Mutating a minibinder against a fungal cysteine proteinase

The target is a cysteine proteinase from Exidia glandulosa HHB12029, possibly a single domain of it: MLNEEIVYGGLCALASVYPTHVPEFAFFTTYDHTTWHDSRSVRSIWKRVRSTSFWARHVILVPIHDVNHWMLAIVRPQEARIDILDSLADDKLWEEHAKHTADMMTALLHEAEAIHDIQLNIPTPWVAAPLEVDALQTSNYRDCGVWVLVVAAALLKGKQSTGLSDDEIPAFRRFLYHAIATLGSST

The starting binder has 64 residues: MSKEDIFKFAKILVLSILDFFDAKSEEDFDKVVKKAKEKFKGFLKELKKLGVKVGEDFSEFLKQ

Predicted starting complex, target first:
């Protein structure tokens, strides 16, 4: 399983490789969702994410780390839409995380409006759904961080989901899984 | 691993994922896998010089 720093570093690396597409995306840190869950501290999260100008972006990527499990919230504020990637496909987890993400995003967008004296006109209420996953995404906890990075990369390439199928190159997938799982288990 | 080592690993991983999405044929996919293995082998040699342990499964996969 990837640790928080590898997942965050991977998302930062994606942002650095696609500068023309980064203006459409804001990448939150791997700590923001946890901060909201633990304390509801808008100020703490704002300090970390304000440099992304997330209120002006089309897509906001919010990594979620919940006890050895990685998920990704894909927020489209102009559509008031949140999609939750959960590689384990647990139907019960995505709704709770979507609700927490919506609450956090509402609070942060209100902060942006107050600080910058603007109106964003977000078309609430939020509509949330699970992101459809491939059959190969039903693997164990060791692969969940990989799928966050794969989906983020696919979105930067203009895809709507992973874009992966059973008939794509299994050797490359196996290589990525082994690299991530093995290194993540090292100390 | 230092934060710098973690970010280097993450960058190699991400660049390999991006190359995978650009591949259009089985030949291209094979080239992407070989390129990724070479980058990781070089990176792991540097980690071993610094005394960082690497999982045996990953090392064995890279040798294939």
């Amino acid at each position: 399983m990837l640790n928080e720093e590898i997942v965050y570093g991977g998302l930062c690396a994606l942002a650095s490789v696609y500068p023309t597409h980064v203006p459409e995306f804001a990448f939150f840190t791997t700590y923001d969702h946890t901060t909201w869950h633990d304390s509801r501290s808008v100020r703490s999260i704002w300090k970390r994410v304000r440099s992304t100008s997330f209120w002006a972006r089309h897509v906001i990527l919010v990594p979620i780390h919940d006890v050895n499990h990685w998920m990704l919230a894909i927020v489209r504020p102009q559509e008031a839409r949140i999609d939750i990637l959960d590689s384990l496909a647990d139907d019960k987890l995505w709704e709770e995380h979507a609700k927490h993400t919506a609450d956090m995003m509402t609070a942060l967008l209100h902060e942006a409006e107050a600080i910058h004296d603007i109106q964003l006109n977000i078309p609430t209420p939020w509509v949330a759904a699970p992101l459809e996953v491939d059959a190969l995404q039903t693997s164990n906890y060791r692969d969940c961080g990989v799928w966050v990075l794969v989906v983020a990369a696919a979105l930067l390439k203009g895809k709507q989901s992973t874009g992966l199928s059973d008939d794509e190159i299994p050797a490359f997938r196996r290589f990525l899984y082994h690299a991530i799982a093995t290194l993540g288990s090292s100390t | 691993m230092s934060k710098e080592d973690i970010f280097k690993f993450a960058k190699i991983l991400v660049l390999s994922i991006l190359d995978f999405f650009d591949a259009k044929s089985e030949e291209d996919f094979d080239k992407v896998v070989k390129k990724a293995k070479e980058k990781f082998k070089g990176f792991l040699k540097e980690l071993k010089k610094l005394g960082v342990k690497v999982g045996e499964d990953f090392s064995e996969f890279l040798k294939q």

The site is mostly helical and nonpolar. The binder's first helix runs from target Ile6, Gly9 and Ala13 to target Val150, Ala153 and Lys157, while its second and third helices meet the stretch from target Ile169 to Thr182. Structures and binding effects are all computed, and none has been tested experimentally. Each mutant is made from, and compared with, the best binder so far, called the reference.

1. The mutations are isoleucine 17 to valine and phenylalanine 29 to valine. Ile17 rests against target Val150, and Phe29 against target Ile169. The pair is predicted to be deleterious, and the starting binder stays the reference. No reliable binding pose emerges; the shorter side chains may fall short of their partners.

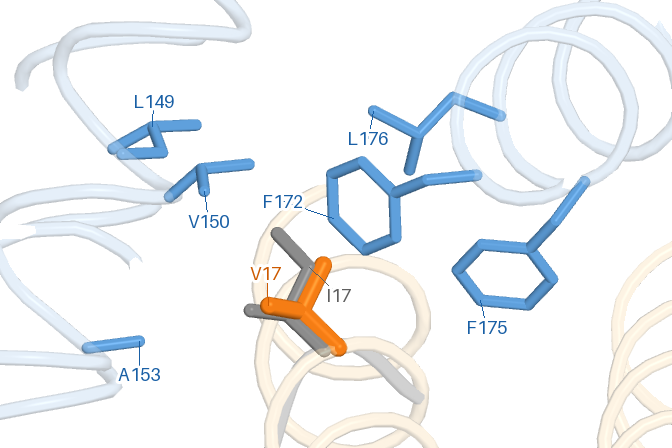
Isoleucine 17 to valine near target Leu149, Val150 and Leu176, with the old side chain gray, the new one orange and target residues blue. Throughout, dashed lines are the polar contacts of just the one model drawn; a bond that most other predictions lack is treated as absent in the text.

2. This mutant changes leucine 15 to threonine, leucine 18 to phenylalanine and aspartate 57 to arginine. Leu18 nestles among target Leu14, Val17, Tyr18, Ala153 and Lys157, whereas Leu15 and Asp57 only graze the target. The combination is predicted to impair binding. Its placement is uncertain, perhaps because a rigid ring crowds the space that Leu18 fills.

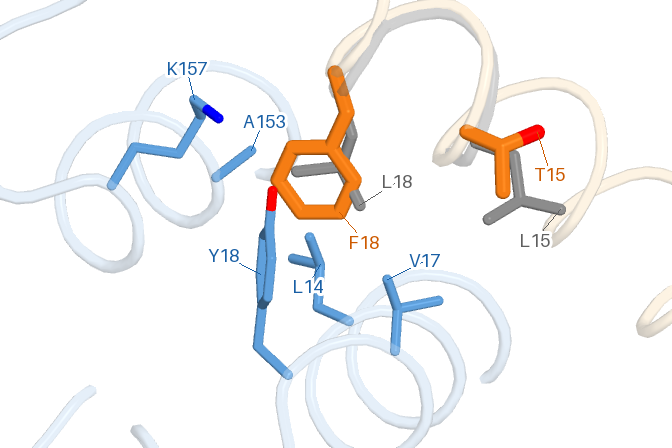
Leucine 18 to phenylalanine and leucine 15 to threonine, with target Leu14, Val17, Tyr18 and Ala153.

3. Next come phenylalanine 20 to glutamate, lysine 37 to glycine and leucine 62 to methionine. Only Phe20 has steady partners, target Leu164 and Phe172. The mutant is inferior by the score and cannot be placed dependably. A carboxylate would be costly to bury there, and glycine may also loosen the binder's second helix.

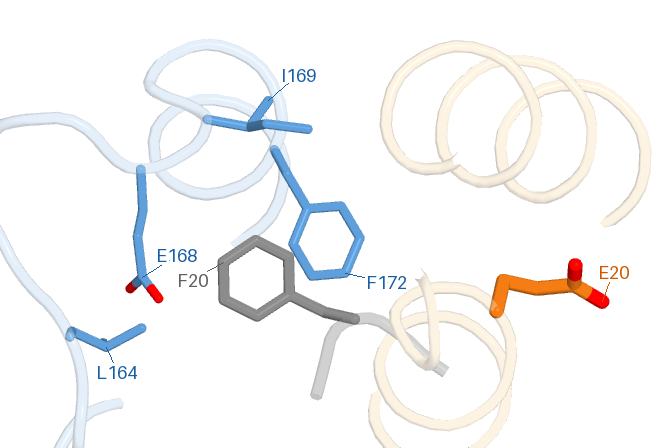
Phenylalanine 20 to glutamate, overlaid on the reference pose beside target Leu164, Ile169 and Phe172.

4. The mutations are leucine 13 to serine, phenylalanine 58 to serine and phenylalanine 61 to methionine. Leu13 brushes the target, Phe58 covers target Ala179 and Thr182, and Phe61 meets target Arg174, Phe175 and His178. Together they are predicted to be damaging. The model settles on no clear pose, plausibly because so much nonpolar surface disappears.

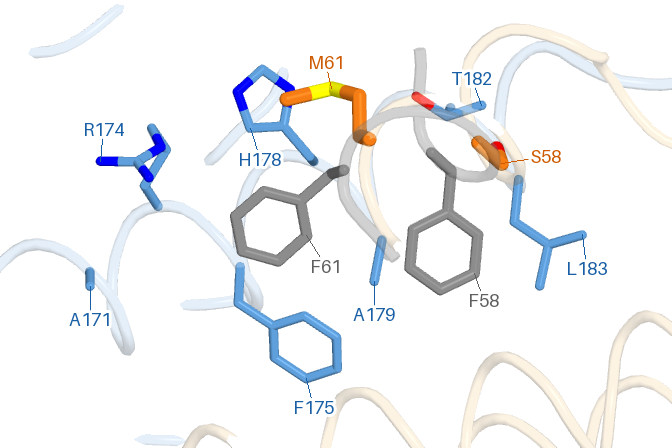
Phenylalanine 58 to serine and phenylalanine 61 to methionine, overlaid on the reference pose near target Phe175, His178 and Ala179.

5. Here phenylalanine 21 to lysine accompanies phenylalanine 40 to tyrosine. Phe21 occupies a pocket lined by target Val150, Ala153, Ala154, Lys159, Thr162 and Leu164, and Phe40 touches target Phe175. Binding is predicted to suffer, and the pose is unresolved. Lysine probably suits this largely nonpolar pocket poorly, though the tyrosine may contribute.

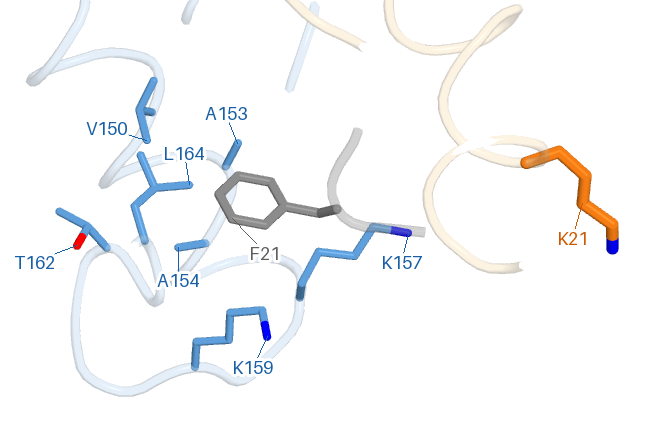
Phenylalanine 21 to lysine, overlaid on the reference pose among target Val150, Ala154, Lys159 and Leu164.

6. This mutant combines methionine 1 to tyrosine with phenylalanine 21 to arginine. Met1 has no lasting target contact, and Phe21 fills the pocket just described. The result is predicted to be deleterious. Again there is no trustworthy pose, consistent with a penalty for burying positive charge near target Lys159.

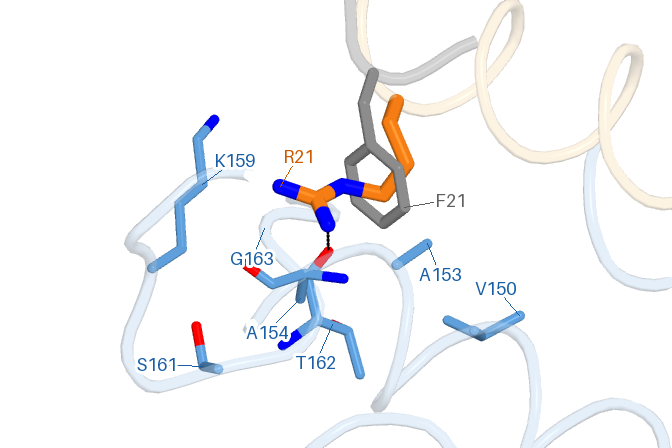
Phenylalanine 21 to arginine, with target Val150, Ala154, Lys159 and Thr162.

7. The mutations are alanine 10 to leucine and leucine 13 to isoleucine. Ala10 faces target Gly9, and Leu13 skims target Leu2, Leu149 and Leu176. The pair is predicted to improve binding and becomes the reference. Leu10 reaches target Ile6, Gly9, Gly10 and Leu183, while Ile13 settles against target Ala179. Glycines lack side chains, so they likely leave a hollow that leucine fills better than alanine, although either mutation could drive the gain.

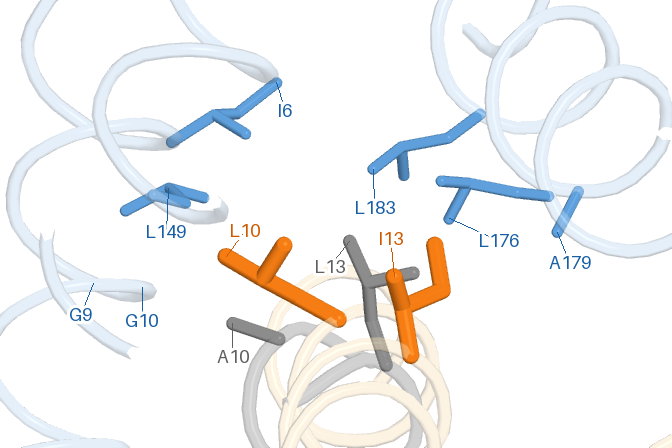
Alanine 10 to leucine and leucine 13 to isoleucine, with target Ile6, Gly9, Gly10, Ala179 and Leu183.

8. Next are phenylalanine 20 to asparagine, valine 33 to isoleucine and alanine 36 to serine. Phe20 contacts target Leu164, Ile169 and Phe172; Val33 contacts target Ala171, Phe172 and Phe175; and Ala36 also meets that Phe175. The set is predicted to be severely damaging, with no credible pose. Asparagine and serine would both bring polar groups to a greasy surface with few hydrogen-bond partners.

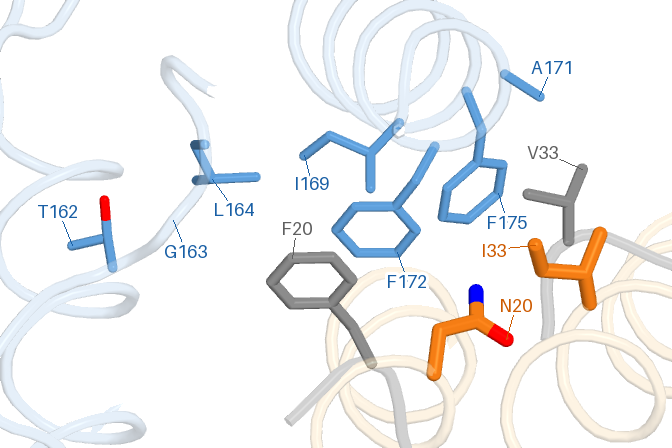
Phenylalanine 20 to asparagine and valine 33 to isoleucine, overlaid on the reference pose near target Leu164, Ala171 and Phe172.

9. This mutant changes phenylalanine 20 to leucine, phenylalanine 21 to tyrosine and phenylalanine 29 to isoleucine. Phe20 lies on target Leu164, Ile169 and Phe172, Phe21 in the pocket by target Ala154, and Phe29 on target Ile169. By the score it is far inferior, and its pose is undetermined. The pocket may not accommodate a hydroxyl, or the lost rings may matter more.

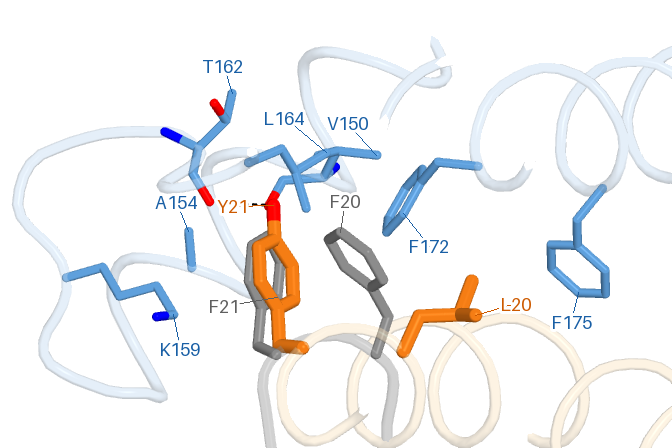
Phenylalanine 21 to tyrosine and phenylalanine 20 to leucine, with target Ala154, Thr162, Leu164 and Phe172.

10. The mutations are leucine 15 to threonine, phenylalanine 21 to leucine and phenylalanine 29 to tyrosine. Leu15 grazes target Val17, Phe21 sits in its pocket, and Phe29 leans on target Ile169. The combination is predicted to be advantageous and is carried forward. Leu21 keeps target Ala153, Ala154, Lys157 and Thr162 as neighbors, suggesting that the pocket needs nonpolar bulk but no ring. Thr15 still grazes target Val17, and Tyr29 only brushes target Glu168. Threonine's success in this company casts more suspicion on Phe18 in mutant 2.

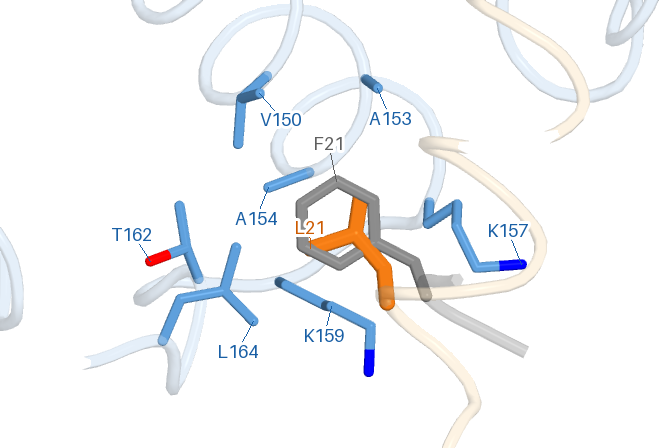
Phenylalanine 21 to leucine, with target Ala153, Ala154, Lys157 and Thr162.

11. Here phenylalanine 7 to tyrosine joins alanine 36 to valine. Phe7 covers target Cys12 and Ala13, and Ala36 abuts target Phe175. The pair is predicted to impair binding. Tyr7 retains only target Ala13, and Val36 still meets target Phe175, but binder Val33 loses target Ala171. The bulkier valine may nudge the second helix away.

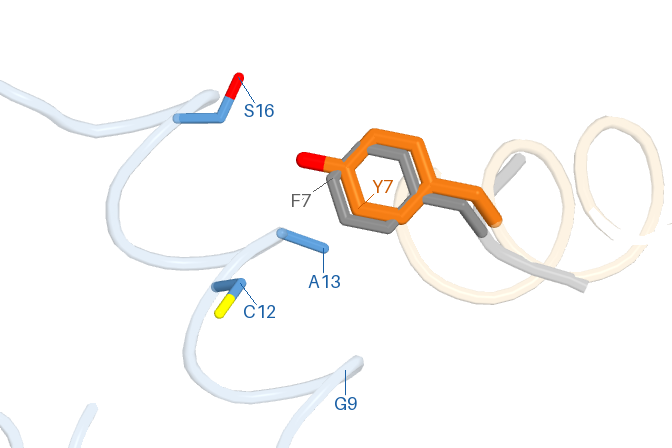
Phenylalanine 7 to tyrosine, with target Gly9, Cys12, Ala13 and Ser16.

12. The mutations are leucine 21 to glutamate and phenylalanine 61 to tyrosine. Leu21 fills the pocket by target Ala153 and Ala154, and Phe61 lies along target Arg174, Phe175 and His178. This mutant is predicted to be strongly deleterious, and no convincing pose remains. Despite nearby target lysines, the pocket appears to disfavor negative charge too, though Tyr61 may share the blame.

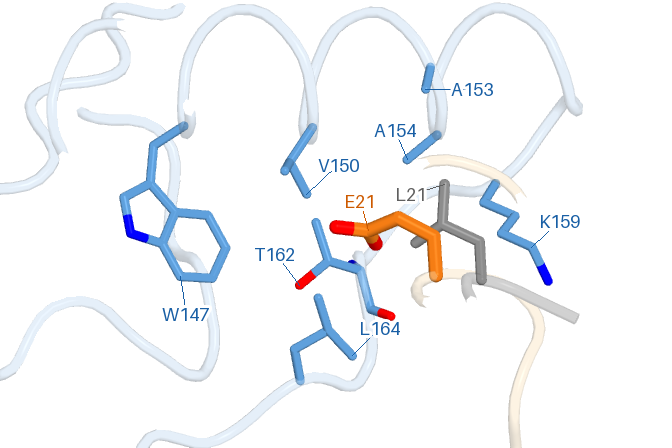
Leucine 21 to glutamate, overlaid on the reference pose among target Val150, Ala153, Ala154 and Lys159.

13. This mutant carries serine 16 to alanine, valine 33 to isoleucine and aspartate 57 to arginine. Ser16 touches target Phe175, Val33 touches target Ala171, and Asp57 has no steady partner. It is superior by the score and becomes the reference. Ala16 keeps its contact, Ile33 adds target Phe172, and Arg57 remains unengaged. Removing a hydroxyl and adding a carbon plausibly suit this aromatic patch. Ile33 and Arg57 were therefore probably not the main problems in mutants 8 and 2.

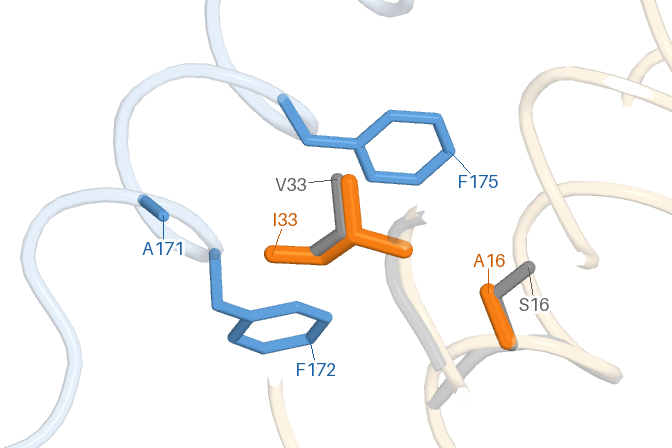
Valine 33 to isoleucine and serine 16 to alanine, with target Ala171, Phe172 and Phe175.

14. Next come methionine 1 to phenylalanine, phenylalanine 40 to tyrosine and phenylalanine 58 to arginine. Met1 now touches target Ser186, Phe40 target Phe175 and Ala179, and Phe58 target His178, Ala179 and Thr182. The set is predicted to impair binding greatly. Phe1 has no steady contact, Tyr40 shifts to target Thr182, and Arg58 to target Ser185. Binder Tyr29 gains a hydrogen bond to target Glu168, which apparently cannot offset the lost packing around target Ala179.

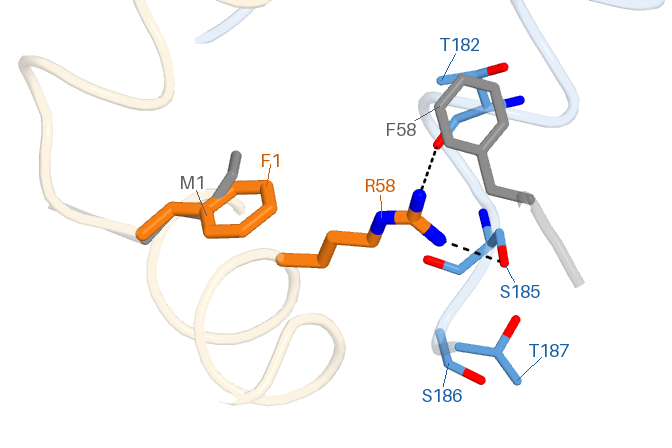
Phenylalanine 58 to arginine and methionine 1 to phenylalanine near target Thr182, Ser185 and Ser186, with the old binder overlaid on the new pose.

15. The mutations are leucine 10 to tyrosine, phenylalanine 20 to methionine and phenylalanine 40 to methionine. Leu10 meets target Gly9, Gly10 and Leu183; Phe20 target Leu164, Ile169 and Phe172; and Phe40 target Phe175 and Ala179. The predicted effect is damaging. Yet Tyr10 packs more widely and hydrogen-bonds to the backbone of target Glu5 and Ile6, and Met20 keeps the same partners. Met40 does lose target Ala179, but contacts explain this result poorly; flexible methionines may fit less snugly than rings.

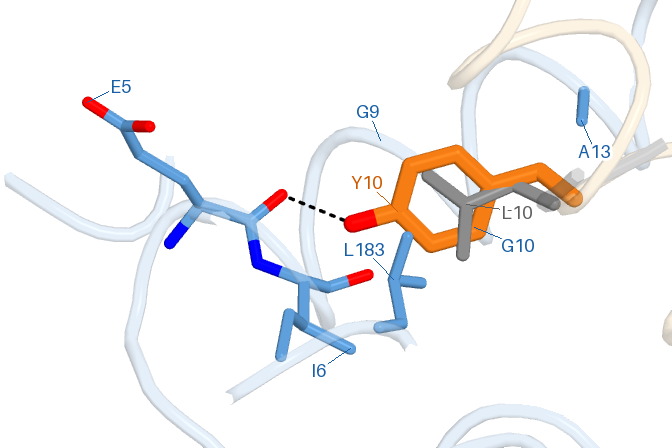
Leucine 10 to tyrosine, with target Glu5, Ile6, Gly9, Gly10 and Leu183.

16. This mutant pairs lysine 8 to glutamate with glycine 55 to proline. Neither original residue touches the target consistently. The pair is predicted to be beneficial and is kept. The new residues also lack steady contacts, but binder Arg57 now hydrogen-bonds to the backbone of target Thr182, and binder Ile17 reaches target Leu149, while some packing by binder Phe9 and Leu10 is lost. Any benefit is presumably indirect, perhaps from proline stiffening the loop before the third helix.

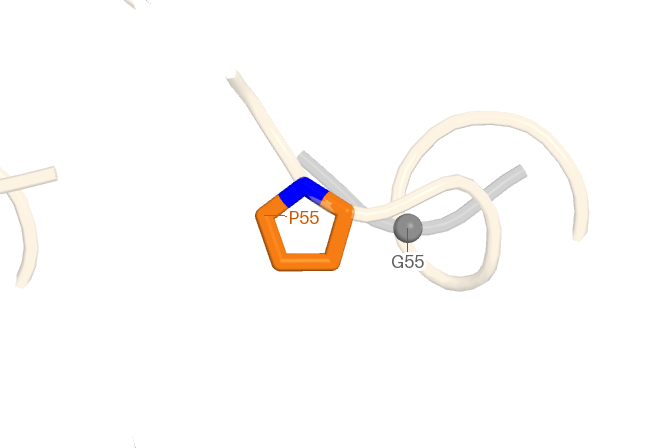
Glycine 55 to proline, with the old binder overlaid on the new pose and no target residue near enough to draw.

Mutant 16 is the best design overall and includes the mutations from mutants 7, 10 and 13. It is predicted to bind far better than the starting binder, with a confidently modeled interface: MSKEDIFEFLKIIVTAILDFLDAKSEEDYDKVIKKAKEKFKGFLKELKKLGVKVPERFSEFLKQ

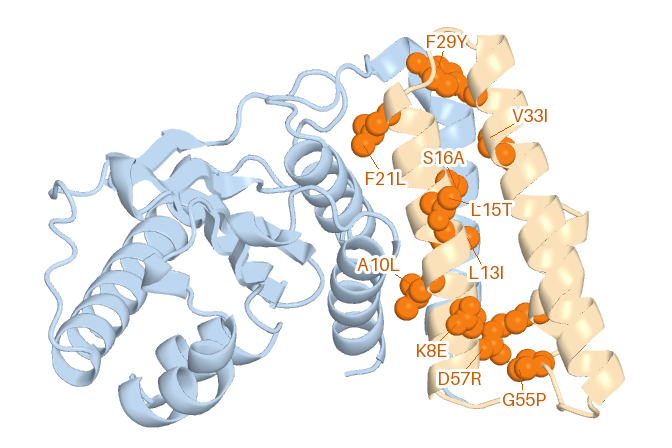
The final complex, with the target pale blue, the binder pale orange and side chains that differ from the start as orange spheres.

Because mutations came in groups, individual preferences are inferences. The predictions favor a nonpolar face on the binder's first helix: Leu10 over target Gly9, Ile13 against target Ala179, Val14 against target Ala13, and Ile17 and Leu18 around target Val150 and Ala153. Binder position 21 does best with leucine in the pocket by target Ala154, and binder Asp22 keeps a salt bridge to target Lys157 alongside it.

Around target Phe172 and Phe175, the predictions favor phenylalanine at binder positions 20, 40, 58 and 61, isoleucine at 33, and small alanines at 16 and 36. They accept polar side chains at the margins, such as binder Thr15, Tyr29 and Arg57. They argue against charge at binder positions 20, 21 and 58, a ring at 18, and trading core aromatic packing for extra hydrogen bonds.